# Reading a minibinder interface on an Acidianus DAC domain

The target is a DAC domain-containing protein from Acidianus: MNLNPLIAIDVNSNIDYLTLFKFISSLKRKFKNIDIAFVIGDGSIIKVGKDEVFRISDSFSVIELMKNFKTIIDDERKKQKFNINNLLKLKKELHRSVMIIVSDKKINSSDEIIFTFDGKKIRLLKGN

The starting design is a minibinder of 69 residues: DAWIAFAVSELKKYGVRVTVSPDGDTIEFLSPEENPPEDAGESDDERYDRYVSAFNRFMEIVYDHLMNQ

Structure prediction before any mutation:
């Protein structure tokens, strides 16, 4: 069985970059290609041109993109609840069976199975 | 919840501990730091790889459960 996960990174998270680098590097060793989406604190997906998803060849590039987006966004919108609805739509549009959300915020379950990583623990939210 | 019990037993083969929330809706993997090295020769990179391998195995079990419903 061949999984092709979608990894959604919350750029407003205060996750240790070395820890995130190791996590992404380990995933890249298991999966030939990983697809990355970047989100901000309210769950909005960051676009570069028309692209919401990036196929990234190395883990260092993921960390550098996260840093750049965080700088450009330039705000402390920490009061917003993380809304996963945009990510759930993207997951369906891309026909991905598995999504991993990297965020230090509380993420409520939906009808779909979601994995989360908060920099310390991996959780499975079962939904139904 | 037989598939959860199976999944937990498979993760034990990787030396990864999990907890299940009281309501059963959340399964939580202890972090690599909370799971001690499997032996004295395991590097930090090897421990993270074992952790991610266990996670990948768990994703496979979850996927198989969903497809066989």
């Amino acid at each position: 069985m061949n999984l092709n996960p979608l990894i959604a990174i919350d750029v407003n998270s205060n996750i240790d970059y070395l820890t995130l680098f190791k996590f992404i590097s380990s995933l890249k060793r298991k999966f030939k290609n990983i697809d990355i989406a970047f989100v901000i604190g309210d769950g909005s997906i960051i676009k570069v041109g028309k692209d919401e998803v990036f196929r990234i060849s190395d883990s260092f590039s993921v960390i550098e993109l996260m840093k750049n987006f965080k700088t450009i966004i330039d705000d402390e919108r920490k009061k917003q609840k993380f809304n996963i609805n945009n990510l759930l739509k993207l997951k369906k549009e891309l026909h991905r069976s598995v999504m991993i959300i990297v965020s230090d915020k509380k993420i409520n379950s939906s009808d779909e199975i979601i994995f989360t990583f908060d920099g310390k623990k991996i959780r499975l939210l079962k939904g139904n | 919840d037989a598939w959860i019990a199976f999944a937990v037993s498979e993760l034990k083969k990787y030396g990864v501990r999990v907890t299940v929330s009281p309501d059963g809706d959340t399964i939580e993997f202890l972090s690599p730091e909370e799971n001690p090295p499997e032996d004295a020769g395991e590097s930090d990179d090897e421990r993270y790889d074992r952790y991610v391998s266990a996670f990948n195995r768990f994703m496979e079990i979850v996927y198989d459960h969903l497809m066989n419903q």

The site includes a target strand, roughly K121 to L124, that pairs with the binder's second strand. Beside it, the binder's second helix lies across a hydrophobic surface built from target F23, L27, F31, V98, I100, F115 and I122. A target helix borders this surface with the polar residues K22, S26, R29 and K30.

Every structure and binding outcome here is a computed prediction, and none has been measured. Each step mutates the running best, which at first is the starting design.

## The polar rim and the paired strand

Step 1. Binder S31 touches target K120, and binder E60 touches target M1. Binder D49 hydrogen-bonds to target S26 and forms a salt bridge with R29. What does S31Q/D49Y/E60Y do?

Result: Predicted binding is essentially unchanged, so the starting design stays. Binder Q31 still touches target K120, Y49 lies against target R29 and K30, and Y60 reaches target N2, L3 and F31. New packing may offset the lost salt bridge, but the individual effects cannot be separated.

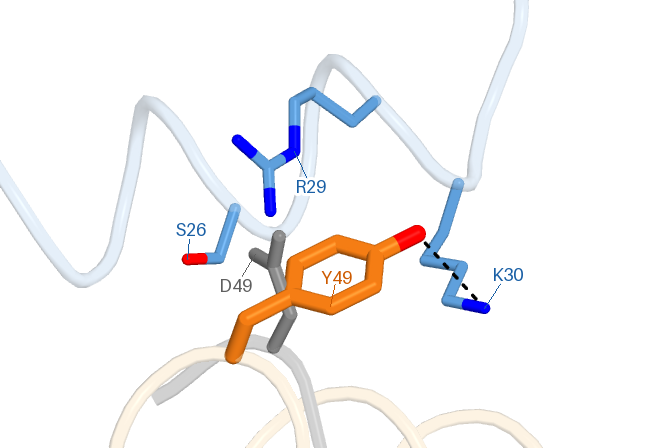
D49Y is shown with the old side chain in gray, the new one in orange and target S26, R29 and K30 in blue. Here and below, any dashes link polar atoms that lie close in one sampled model; only those that persist from model to model count as bonds in the text.

Step 2. On the strand, binder E28 forms salt bridges with target K121 and R123. How does E28M fare?

Result: It is predicted to bind worse, and no reliable pose emerges. Methionine is long but uncharged, which suggests that charge matters beside these basic residues.

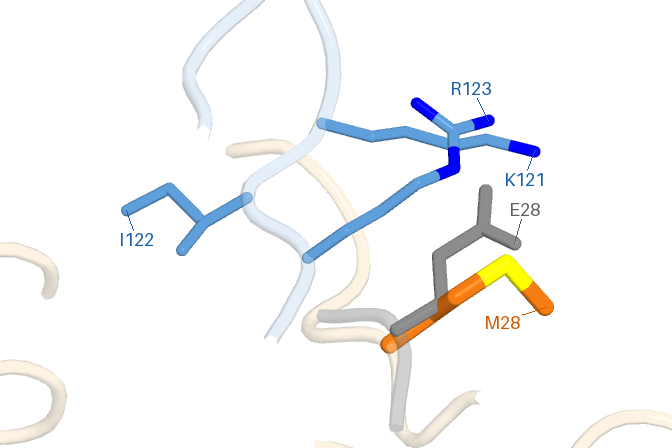
E28M is shown with target K121, I122 and R123.

Step 3. Binder I27 meets target L124 through both backbone and side chain, while binder F55, on the helix, sits among target L27, I100, F115 and I122. What follows from I27L/F55G?

Result: The pair scores below the running best, and its placement is uncertain. Losing the buried ring to glycine, a poor helix former, is the likelier cause, though neither mutation is isolated.

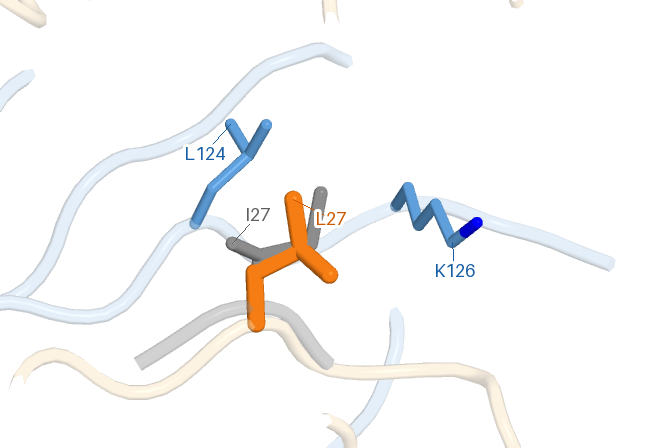
I27L is shown with target L124 and K126.

Step 4. What about I27G alone, at the strand position that rests on target L124?

Result: Predicted affinity decreases, again without a dependable pose. Glycine can still form backbone hydrogen bonds, but it offers no side chain for packing and probably loosens the strand.

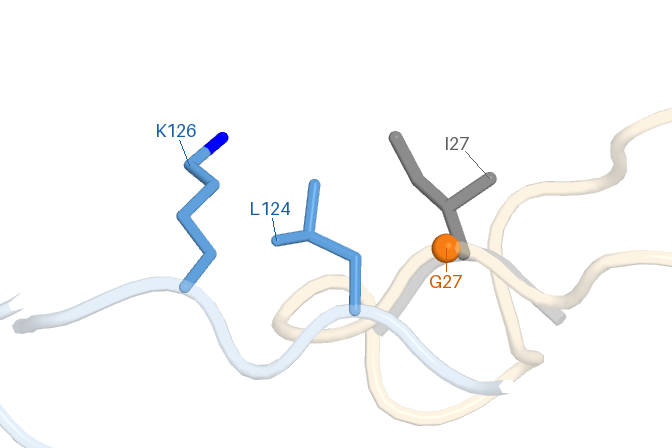
I27G is shown with target L124 and K126.

Step 5. Binder D25 begins the strand, its backbone hydrogen-bonded to that of target K126. What does D25Y change?

Result: The design is predicted to bind better and becomes the running best. Y25 itself holds no steady target contact. Elsewhere, binder S31 gains backbone pairing with target K120, and binder Y48 and D49 gain backbone hydrogen bonds to target S26. The benefit may therefore be indirect, arising from how the binder settles.

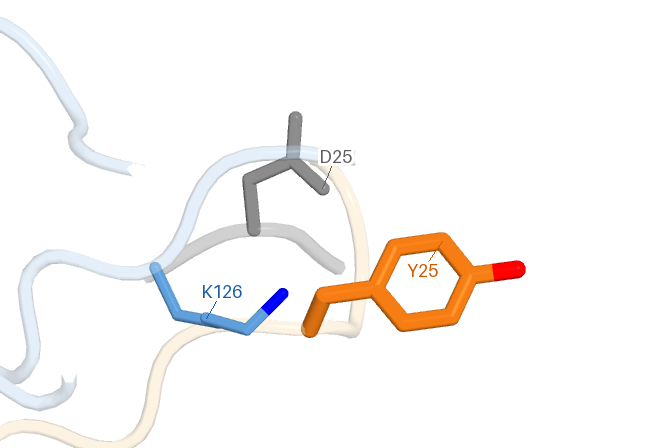
D25Y is shown with target K126.

## The connecting loop, the strand and the helix

Step 6. Binder P36 lies in the loop between strand and helix, with no steady target contact. What happens with P36E?

Result: It underperforms in silico. E36 also stays clear of the target, while the backbone bonds to target S26 disappear. Proline restricts backbone motion, so it may help this loop position the helix.

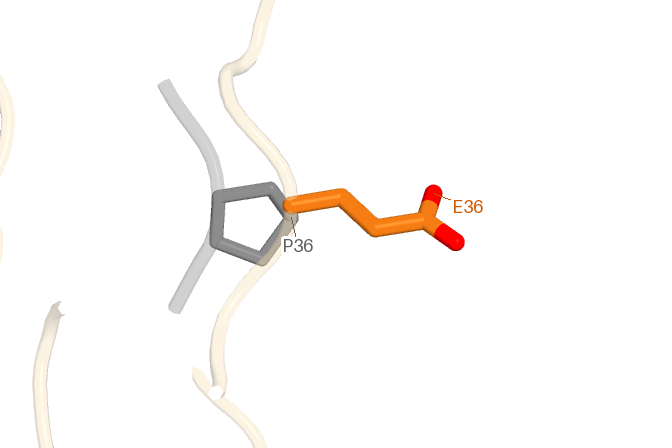
P36E is shown, with no target residue near enough to draw.

Step 7. In the running best, binder E28 lies against target K121 and forms a salt bridge with R123. How does E28H compare?

Result: Predicted binding is sharply reduced. H28 touches target R123 but makes no salt bridge. Histidine is mostly neutral, so this and E28M both point to a need for negative charge.

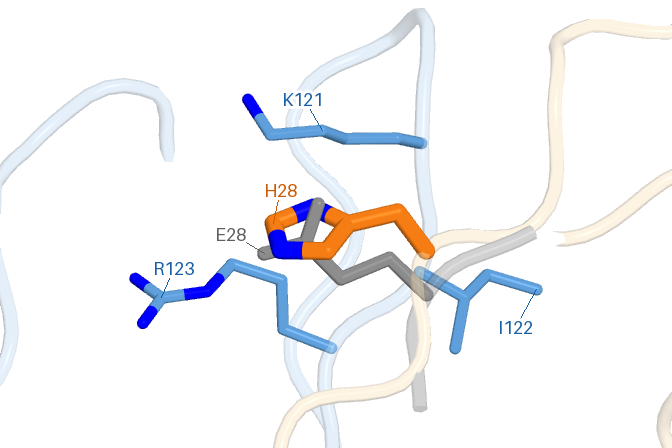
E28H is shown with target K121, I122 and R123.

Step 8. Binder Y51, on the helix, contacts target F23 and I122. What does removing its hydroxyl with Y51F do?

Result: The variant scores about level with the running best and is not kept. F51 retains those contacts and adds target F117, so the hydroxyl appears dispensable.

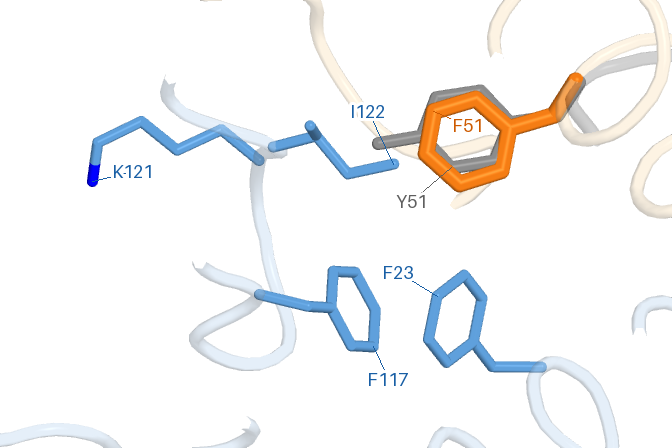
Y51F is shown with target F23, F117, K121 and I122.

Step 9. Binder D49 hydrogen-bonds to target S26 and pairs with the charge of R29. What comes of D49E, longer by a methylene?

Result: Predicted affinity decreases. E49 keeps the salt bridge but loses the hydrogen bonds to target S26. Glutamate seems to fit this rim less well, and it lacks the added packing that may have compensated with tyrosine.

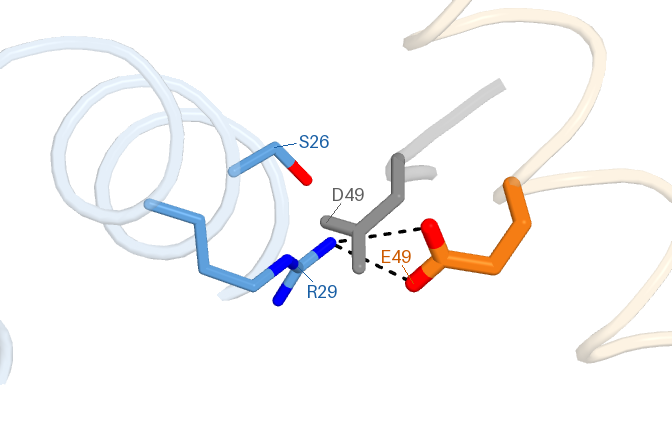
D49E is shown with target S26 and R29.

Step 10. Binder T26 leans on target R123 from the strand. How does T26L do?

Result: It scores below the running best. L26 still touches target R123, but the binder helix loses its backbone bonds to target S26. One possible reason is that threonine, branched at its beta carbon, suits a strand better than leucine.

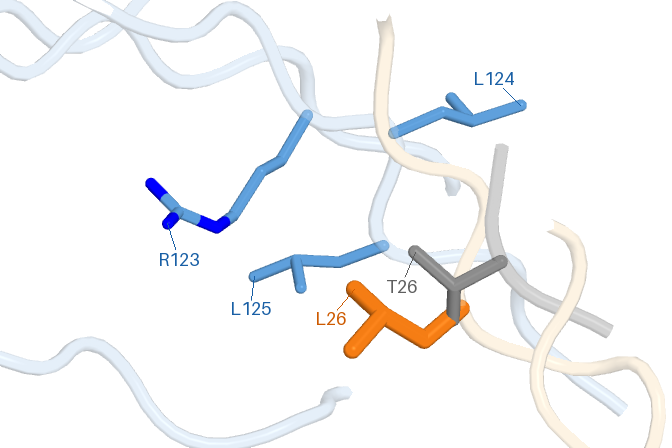
T26L is shown with target R123, L124 and L125.

## The hydrophobic surface and its edges

Step 11. Binder F55 is surrounded by target F23, I100, F115 and I122. What does adding a hydroxyl with F55Y do?

Result: The design is predicted to bind far worse and cannot be placed with confidence. This nonpolar pocket probably offers the hydroxyl neither room nor a hydrogen-bonding partner.

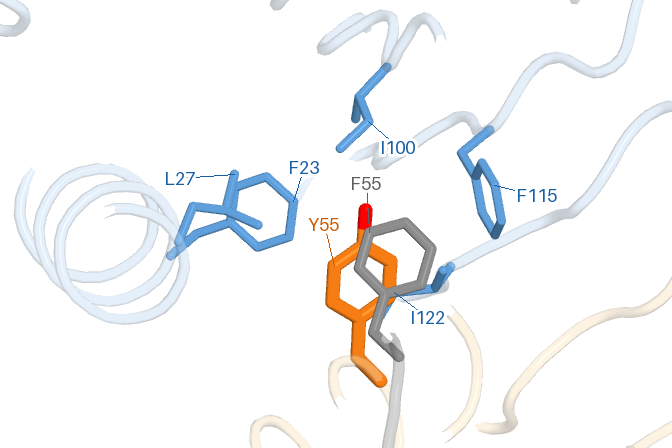
F55Y is shown with target F23, L27, I100, F115 and I122.

Step 12. Next along the helix, binder N56 rests against target K30 and F31. What about N56V?

Result: Predicted affinity increases greatly, and V56 joins Y25 in the running best. Valine touches the same target residues, but probably suits the aromatic ring and the lysine's hydrocarbon stem better than a polar amide does. Binder D1, I4 and Y25 also gain contacts with target K126.

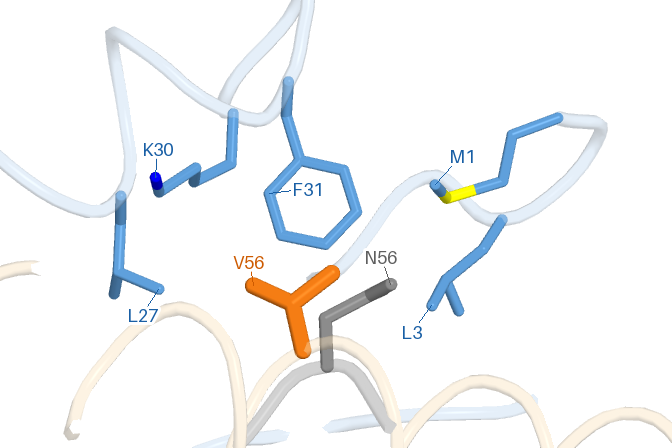
N56V is shown with target M1, L3, L27, K30 and F31.

Step 13. Binder Y25 now pairs with the backbone of target K126 and touches G127 and N128. Near the helix end, binder L66 touches target S97. What does Y25I/L66K bring?

Result: It outperforms the running best in silico, and both mutations carry forward. The pose shifts, sliding the strand pairing by two residues: binder I25 pairs with target L124, and binder I27 with target I122. Binder K66 lies against target I113. Isoleucine's preference for strands may favor this register, but neither mutation can be credited alone.

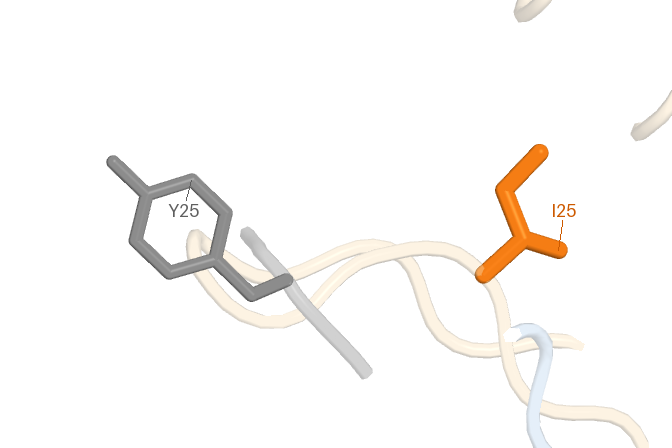
Y25I is shown with the old binder laid onto the new pose and no target residue near enough to draw.

## The start of the helix and the neighboring strand

Step 14. Binder I27 meets target I122 through backbone and side chain, and binder Y48 lies on target K22 and F23. How does I27Y/Y48F fare?

Result: Predicted binding is greatly reduced. F48 keeps its neighbors and adds target T19, but Y27 only grazes target I122, and binder E28 loses its salt bridge, made in this register with target K120. The contacts suggest that the bulky tyrosine disturbs the strand.

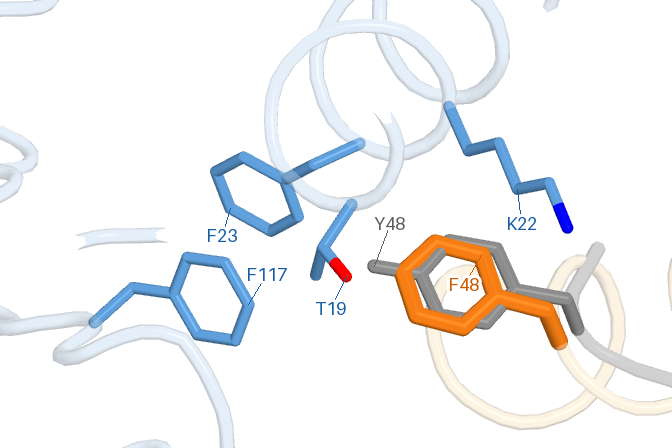
Y48F is shown with target T19, K22, F23 and F117.

Step 15. What if Y48N replaces that ring on target K22 and F23 with a small amide?

Result: Predicted binding is about unchanged, and tyrosine stays. N48 hydrogen-bonds to the backbone of target K22, which may make up for the lost packing.

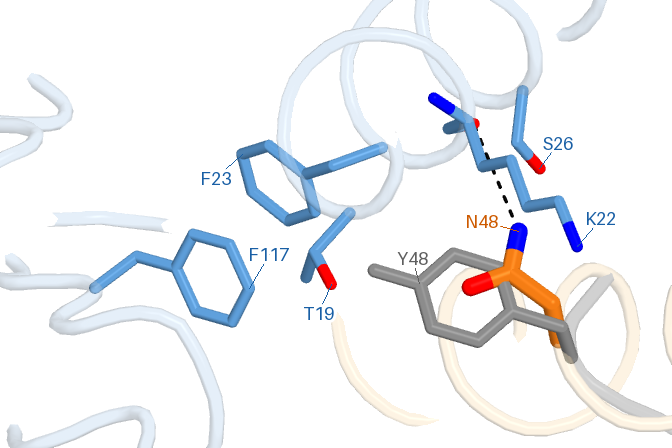
Y48N is shown with target T19, K22, F23, S26 and F117.

Step 16. In the current register, binder T26 touches target K121. What does T26I do?

Result: It scores roughly even with the running best and is not retained. I26 reaches target K121 and R123, while binder I27 loses its packing against target I122. Unlike leucine, isoleucine preserves beta branching, which may explain the tolerance, although the two are tried in different poses.

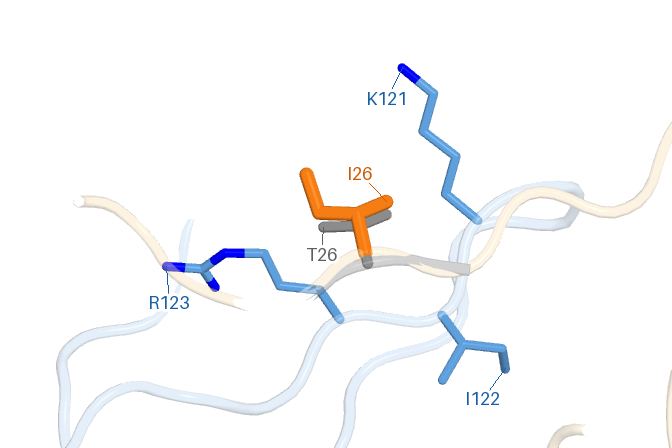
T26I is shown with target K121, I122 and R123.

Step 17. Binder D23, in a loop, brushes target L124 and K126. Binder I27 pairs with target I122, and binder D49 engages target S26, R29 and K30. What follows from D23M/I27Y/D49N?

Result: Predicted affinity decreases steeply. M23 has no lasting contact, Y27 pairs with target L124 as in the earlier register, and N49 hardly reaches target R29 and K30. Both the displaced strand and the lost charge could contribute.

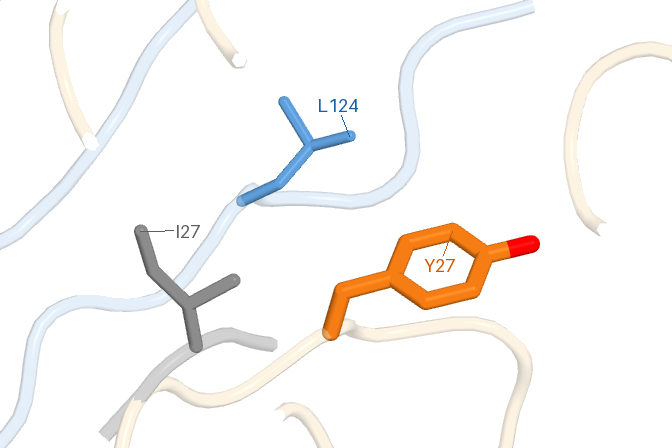
I27Y is shown with target L124, the old binder laid onto the new pose.

Step 18. Binder Y48 lies on target K22 and F23, whereas binder D39 in the loop and Y51 on the helix have no steady target contact in this pose. What does D39F/Y48M/Y51F do?

Result: Predicted binding is improved, making this the running best. F39 stays off the target, M48 keeps tyrosine's neighbors, and F51 settles against target F117 and I122. Fuller hydrophobic packing is a plausible reason, but Y51F alone makes little difference in the earlier pose, so the credit belongs to the set.

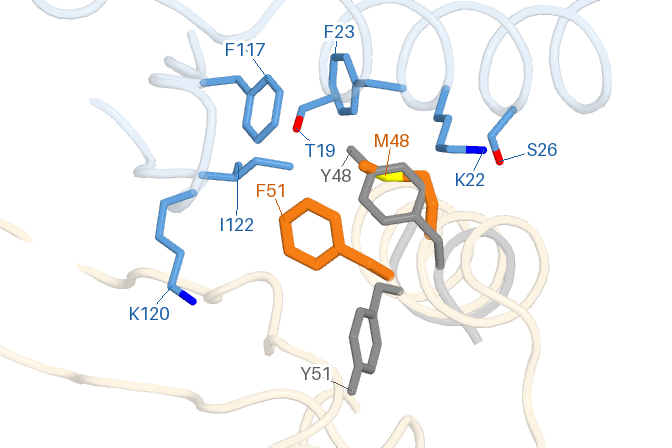
Y48M and Y51F are shown with target T19, K22, F23, S26, F117, K120 and I122.

## The whole interface

The overall best carries D25I/D39F/Y48M/Y51F/N56V/L66K and is predicted to bind far better than the start, with a confidently modelled interface.

Its sequence is: DAWIAFAVSELKKYGVRVTVSPDGITIEFLSPEENPPEFAGESDDERMDRFVSAFVRFMEIVYDHKMNQ

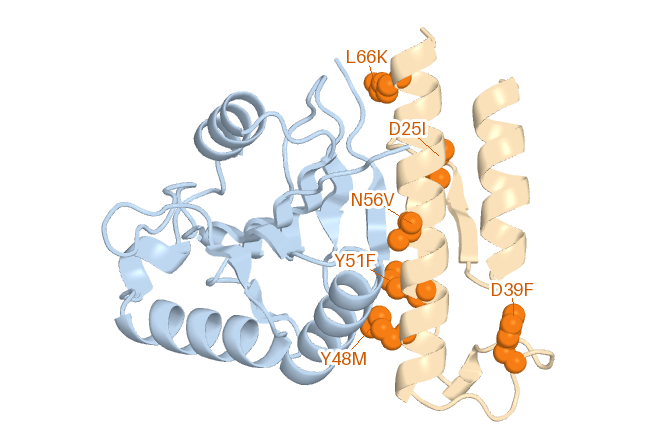
The final complex is shown with the target in pale blue, the binder in pale orange and side chains that differ from the start as orange spheres.

What does this target want from a binder? The predictions favor a paired strand, with binder I25, I27 and the adjoining F29 bonded to the backbones of target L124, I122 and K120. Beta-branched side chains suit binder positions 25 to 27, and position 28 does best with glutamate facing the target's basic residues.

Along the helix, they favor a nonpolar face. Binder F55 fills the pocket around target I100 and F115, flanked by binder F51, V52, F58, M59 and V62, while a small hydrophobic residue at position 56 covers target K30 and F31. At the rim, binder D49 matches target S26, R29 and K30, and binder position 48 accepts varied chemistry.

The predictions disfavor a hydroxyl on binder F55, a neutral residue at 28, glycine at 27, leucine at 26, and glutamate at 36 or 49. Tyrosine at 27 and glycine at 55 also look worth avoiding, though both appear only alongside other mutations.